The target is a DUF2190 domain-containing protein from Bacillota.

Target sequence: MNISLNGYGTGYVTLEAAEGLTEGVLAKISANHTAAAAGDGEAFIGPVLSVRDGLALCQLSGICTVAYTGGAPTLGYDMLAADASGGIKTTEAGGRTVLVTAVDSTAMTAEILL

Starting nanobody, numbered sequentially: QVQLQESGGGLVQAGGSLRLSCATSTHLSSLYAVAWFRQAPGKEREFVAVLLINYGFTDYANSVKNRFTISRDNAKNTVYLQMNSLKPEDTAVYYCAALLYFPSSKTVGNYNNWGQGTQVTVSS

Folding the sequences together gives this model.
């Protein structure tokens, strides 16, 4: 059985959306109660699932499957950062260590626990 | 590869209703998002509605908000689009699309799993 665990065990927050924030990117905190897009190479708090009326729904915990660029993430704990395309990449510094529970190197996706 | 099949299109008078179905070849829980897009003759394919499957979150294009409702039946691996208060400008081929992982769920170019479409025609 091919099962996606996206969304299991999730915690969410609604934050103010910084100017220009859209869904489909990984977020960072840019000011009190405010989410902005995490830049290429930056640590992230989690995916922005929706932006409506200046508010961003962000996943802060639980499983998500995200695309990666560059080298495949390592199963177990690995340091990840936002890439330039709304997904993740591995990094030596400046990222966030997360649990990687699956990697699909054909699809270039990783399942991570935030 | 997910196979998608739309059904439920047809001819309806303005003010009427239709329900479109999108049957998927896999359990819905294996998908990140299922969305509806539409394309009128001579126009680009545009976003209509999206359901983030395991999150339960829905969103809609402004032009259909409060008239269209996206929903699902997990037992049937089917996502629905209930279209009420239809207008002639809703006339289009409606496509369902599926996304297996996170990126932007409203962007046509991010979807690589598409149905073949079902025609909806709203007469005045």
């Amino acid at each position: 059985m091919n099962i996606s665990l996206n969304g299991y065990g999730t915690g969410y927050v609604t934050l103010e959306a910084a100017e220009g924030l859209t869904e489909g990117v990984l977020a960072k905190i840019s000011a009190n109660h405010t989410a902005a897009a995490a830049g290429d190479g930056e640590a992230f708090i989690g995916p922005v699932l929706s932006v409506r009326d200046g508010l961003a729904l962000c996943q802060l915990s639980g499983i998500c499957t995200v695309a990666y660029t560059g080298g495949a993430p390592t199963l177990g704990y690995d340091m990840l950062a936002a890439d330039a395309s709304g997904g993740i990449k591995t990094t030596e510094a400046g990222g966030r260590t997360v649990l990687v529970t699956a990697v699909d190197s054909t699809a270039m996706t990783a399942e991570i626990l935030l | 590869q997910v196979q998608l099949q739309e059904s439920g299109g047809g001819l309806v008078q303005a003010g009427g209703s239709l329900r479109l179905s999108c049957a998927t070849s896999t359990h819905l829980s294996s998908l990140y998002a299922v969305a509806w897009f539409r394309q009128a003759p001579g126009k680009e394919r545009e976003f209509v509605a999206v359901l983030l499957i395991n999150y339960g979150f829905t969103d809609y294009a402004n032009s259909v908000k409060n008239r269209f409702t996206i929903s699902r039946d997990n037992a049937k691996n089917t996502v629905y689009l209930q279209m009420n208060s239809l207008k002639p400008e809703d006339t289009a081929v409606y496509y369902c699309a599926a996304l297996l992982y996170f990126p932007s769920s409203k962007t046509v170019g991010n979807y690589n799993n598409w149905g073949q479409g079902t025609q909806v025609t709203v007469s005045s």

All structures and binding outcomes here are predictions from modelled interfaces, not measurements.

The first mutant is Y55→F + T58→A + P103→R. In CDR2, Y55 lies against target G7, Y12 and L49 and hydrogen-bonds to Q59, while binder T58 and P103 only graze the surface. It comes out ahead in the prediction and becomes the parent sequence. F55 meets target T10, L49 and Q59, the A58 backbone bonds to target R52, and binder Y32 and L52 reach target L49. Better burial of that leucine may explain the gain.

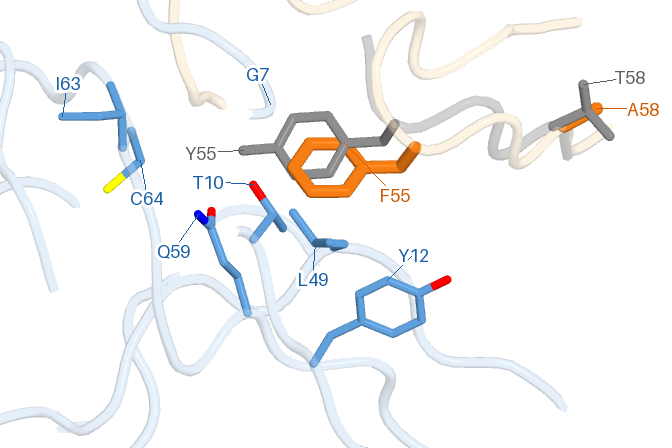
Y55→F + T58→A near target Y12, L49 and Q59, with old side chains gray, new ones orange and target residues blue. These views use one predicted model apiece and draw its polar contacts as dashes; the text goes by what most predictions agree on, which may be fewer bonds.

N54→Q + F102→I changes a neighbor of target N6 and the CDR3 ring covering target G24, V25, L26, P47, V48 and V66. The pair is predicted to diminish binding. Q54 gains a hydrogen bond to the target's I63 backbone, but I102 covers only G24 and P47 of that patch, which probably costs more.

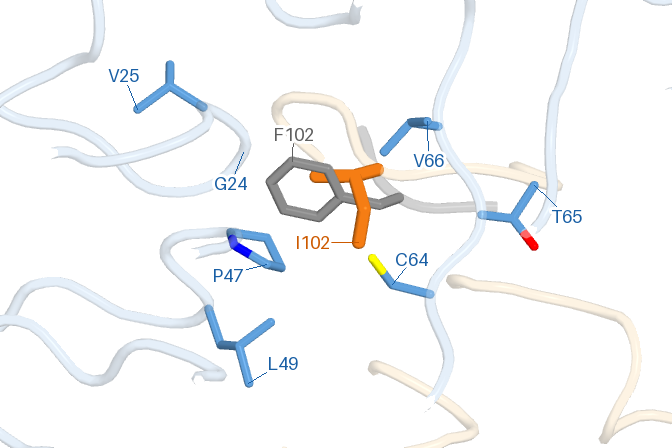
F102→I beside target G24, P47 and V66.

Y101→D + S105→F replaces a tyrosine resting on target T65 and T109 and a serine hydrogen-bonded to target E23. This mutant comes out behind in the prediction. D101 still reaches both threonines, and F105 touches E23 without bonding to it. Either the missing ring or the lost bonds could be responsible.

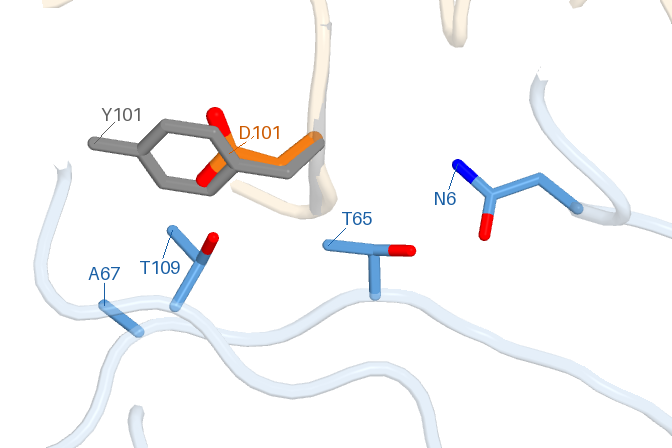
Y101→D near target T65, A67 and T109.

D59→S + Y101→E alters the same tyrosine and the aspartate salt-bridged to target R52. By the model, binding is less likely. E101 keeps the threonine contacts while S59 has no steady partner, so the broken bridge is a plausible contributor.

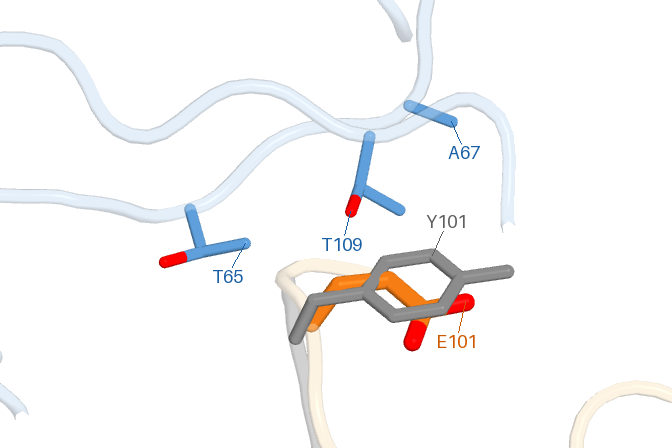
Y101→E near target T65, A67 and T109.

In Y32→V + S104→K, the CDR1 tyrosine sits against target L49 and the serine brushes target E23 and G24. Predicted binding drops sharply. The model cannot place this nanobody reliably, so there are no contacts to explain why.

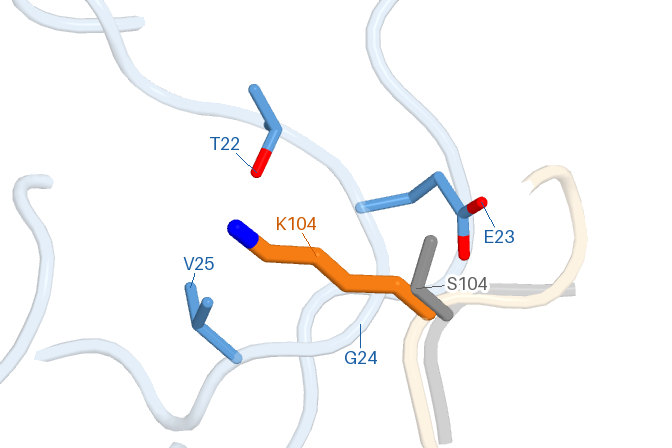
S104→K beside target T22 through V25.

F102→L + S104→L puts leucines in place of the ring on the hydrophobic patch and the serine near target E23. The mutant is less likely to bind, by the model. L102 retains most of the patch and L104 makes only glancing contact, while binder Y32 leaves target L49 and binder K106 loses its backbone bond to E23. Leucine may be a poor neighbor for that glutamate.

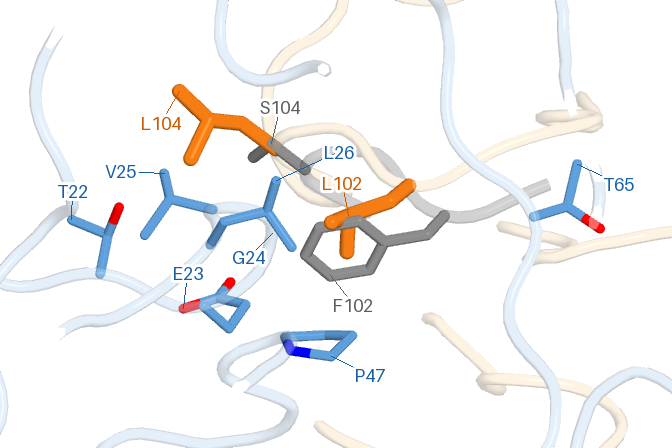
F102→L + S104→L near target E23, L26 and P47.

Y32→S + F55→N exchanges two aromatics that touch target L49 for small polar residues. It falls far behind in the prediction. No dependable complex emerges, perhaps because L49 loses hydrophobic cover from both at once.

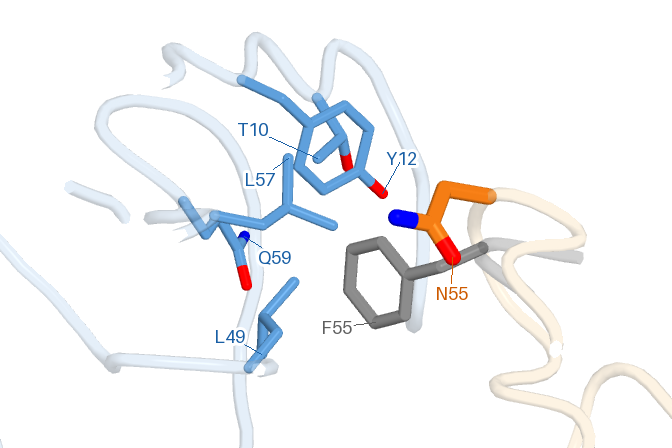
F55→N near target Y12, L49 and Q59.

D59→I + Y101→Q + S104→A involves the bridge to target R52, the ring on target T65 and T109, and a light contact with target E23. Modelled binding is greatly diminished. The binding geometry is uncertain, though giving up both charge and ring is a reasonable suspect.

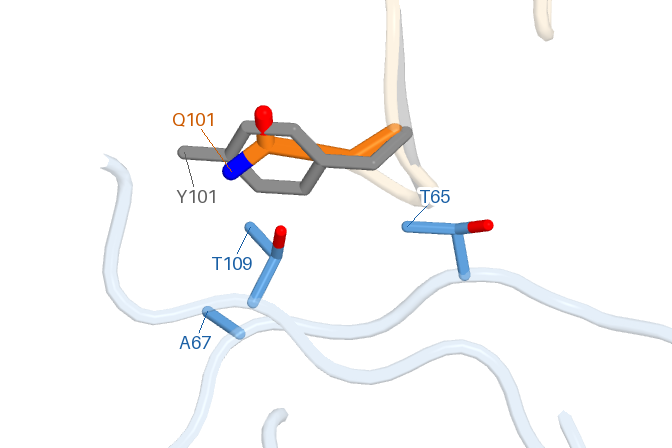
Y101→Q beside target T65, A67 and T109.

F57→L + A58→T changes the ring touching the target's own L57 and restores threonine where the backbone bonds to target R52. The pair is predicted to boost binding and joins the parent sequence. Binder L57 touches both target L49 and L57, suggesting a better fit between them, although some packing elsewhere is lost. The backbone bond persists with T58.

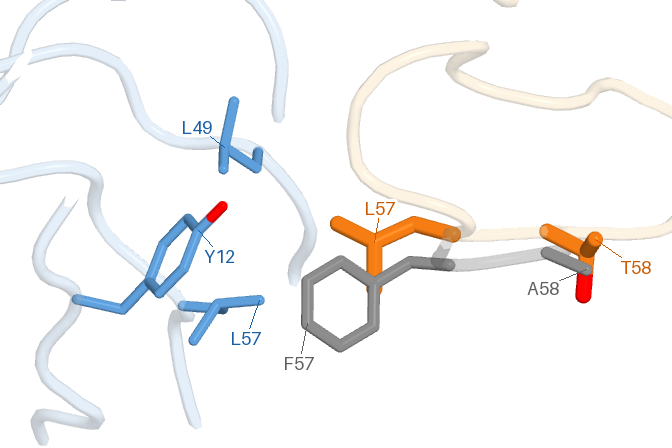
F57→L + A58→T near target Y12, L49 and L57.

F102→V + K106→I swaps the ring on the hydrophobic patch and a lysine whose backbone bonds to target E23. By the model, this mutant is far less likely to bind. Its placement is unresolved, but valine may be too short to span the patch.

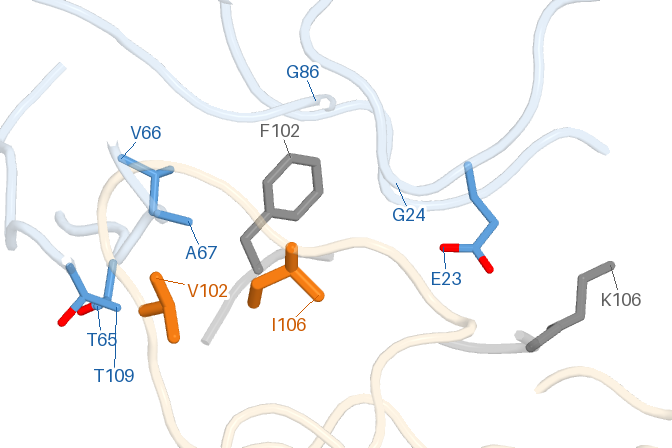
F102→V + K106→I laid onto the parent's pose, near target E23, G24 and V66.

L57→P + D59→N + R103→T affects the contact with target L49 and L57, the bridge to target R52, and an arginine skimming target E23 and G24. It comes out well behind in the prediction. P57 hardly reaches the target and neutral N59 has no lasting contact, so CDR2 appears to lose both packing and charge pairing.

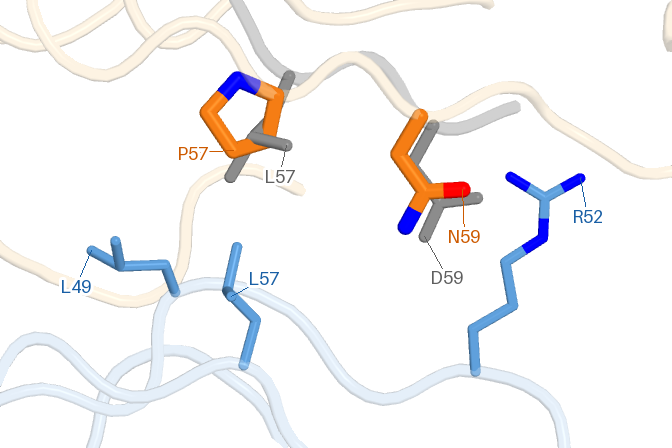
L57→P + D59→N near target L49, R52 and L57.

Next is L52→D + F102→A + S104→P, at residues that meet target L49, the hydrophobic patch and, faintly, target E23. The predicted loss of binding is large. There is no trustworthy structure, but a charge beside L49 and a mere methyl on the patch would both be expected to hurt.

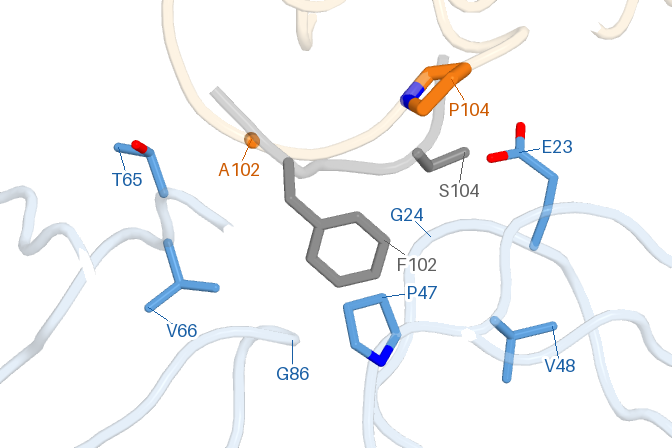
F102→A + S104→P laid onto the parent's pose, near target E23, P47 and V66.

L57→F + F102→N returns phenylalanine to the spot between target L49 and L57 and makes the residue on the patch polar. Binding becomes much less likely, by the model. No arrangement is convincing, and since earlier designs accommodate F57, suspicion falls mainly on N102.

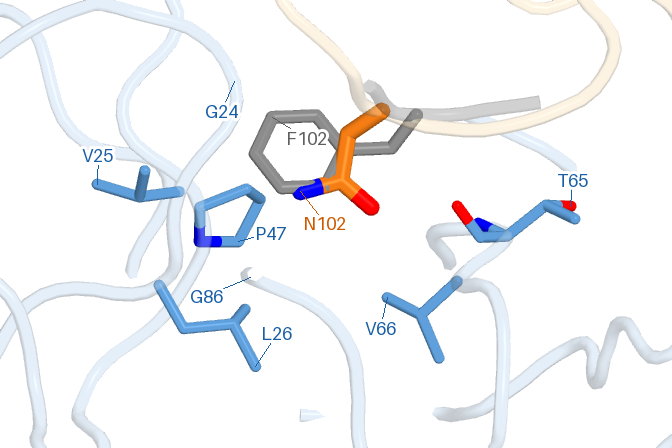
F102→N among target G24, L26, P47 and V66.

N54→Y + Y101→Q adds a ring where asparagine grazes target N6 and removes one from target T65, A67 and T109. The mutant lands far behind in the prediction. Without a reliable complex, crowding at binder position 54 and lost packing at 101 both remain possible.

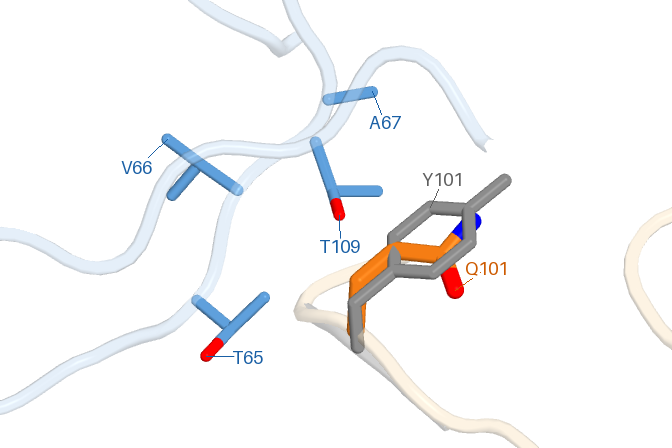
Y101→Q near target T65, V66, A67 and T109.

D59→L + S105→L replaces the polar partners of target R52 and E23. This is predicted to diminish binding severely. The model settles on no clear orientation, plausibly because leucine side chains can pair with neither charge.

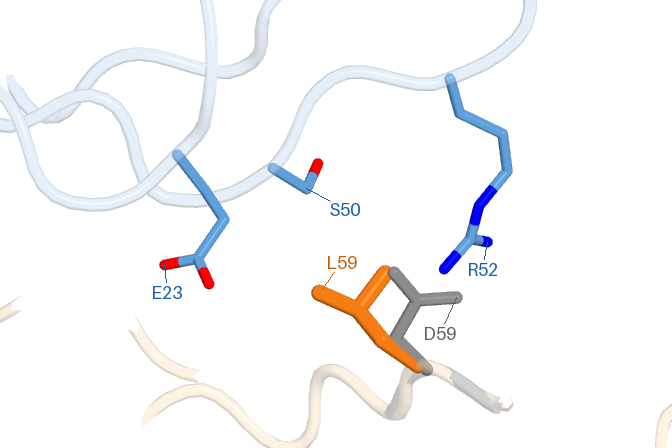
D59→L laid onto the parent's pose, with target E23, S50 and R52.

L52→Y + N54→P + R103→A changes a leucine on target L49 and light contacts with target N6, E23 and G24. Computed binding falls steeply. The interface is too uncertain to interpret, though extra bulk and a proline could distort CDR2.

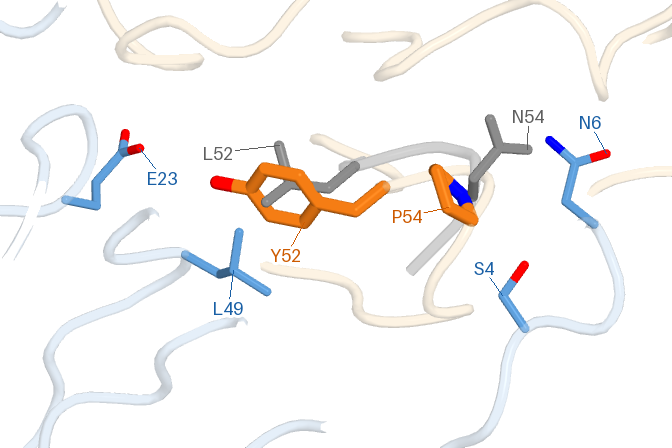
L52→Y + N54→P near target N6 and L49.

F102→L + S104→N revisits the ring on the patch and the serine beside target E23. It is more likely to bind, by the model, and becomes the parent sequence. L102 holds target G24, L26, P47 and V66 and keeps the backbone bond to T65. N104 rests against E23, and binder Y101 adds target V66. The earlier L102 mutant fell behind, so the difference may lie in polar N104 or in the intervening CDR2 substitutions.

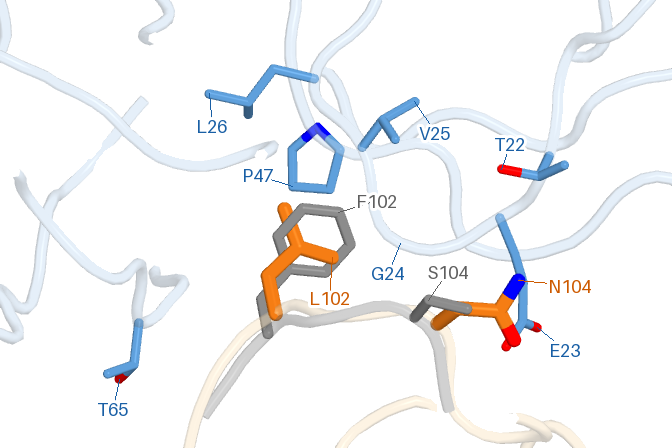
F102→L + S104→N near target E23, L26 and P47.

F55→P + L102→F removes the ring on target Y12, L49 and Q59 and restores the one on the patch. The prediction is essentially level, and the parent sequence stays. F102 spreads onto target V25, V48 and L49, but P55 keeps only target Y12 and binder L57 loses its contacts. Gains in CDR3 may offset losses in CDR2.

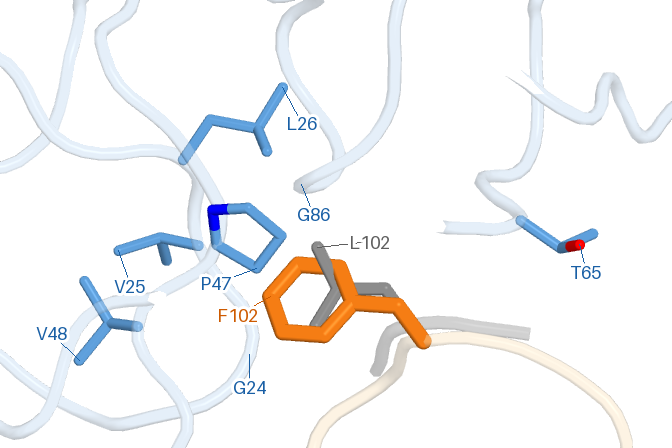
L102→F among target V25, L26, P47 and V48.

The best design overall carries Y55→F + F57→L + F102→L + P103→R + S104→N. It comes out far ahead of the start in the prediction, with a confidently modelled interface.

Final sequence: QVQLQESGGGLVQAGGSLRLSCATSTHLSSLYAVAWFRQAPGKEREFVAVLLINFGLTDYANSVKNRFTISRDNAKNTVYLQMNSLKPEDTAVYYCAALLYLRNSKTVGNYNNWGQGTQVTVSS

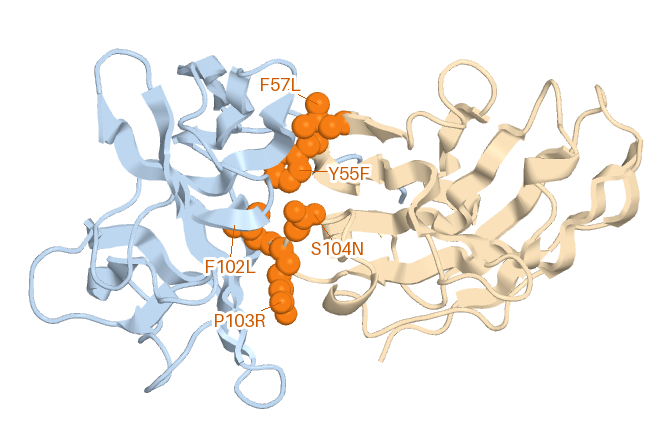
The final complex, with the target pale blue, the binder pale orange and side chains that differ from the start as orange spheres.

For this target, the predictions favor two hydrophobic contacts flanked by polar partners. In CDR2, binder L52, F55 and L57 surround target L49, while D59 supplies a negative charge for target R52. In CDR3, they favor leucine or phenylalanine at 102, covering target G24, L26, P47 and V66 with its backbone bonded to T65. Beside it, binder Y101 lies across target T65, A67 and T109, and the small polar N104 and S105 meet target E23.

The substitutions to avoid, by the model, are short, β-branched or polar residues at 102, acids or glutamine at 101, loss of the charge at 59, and bulky hydrophobics at 105. Mutants replacing binder Y32 or L52 also fare badly. Every mutant combines substitutions, so these preferences are inferred from patterns rather than isolated effects.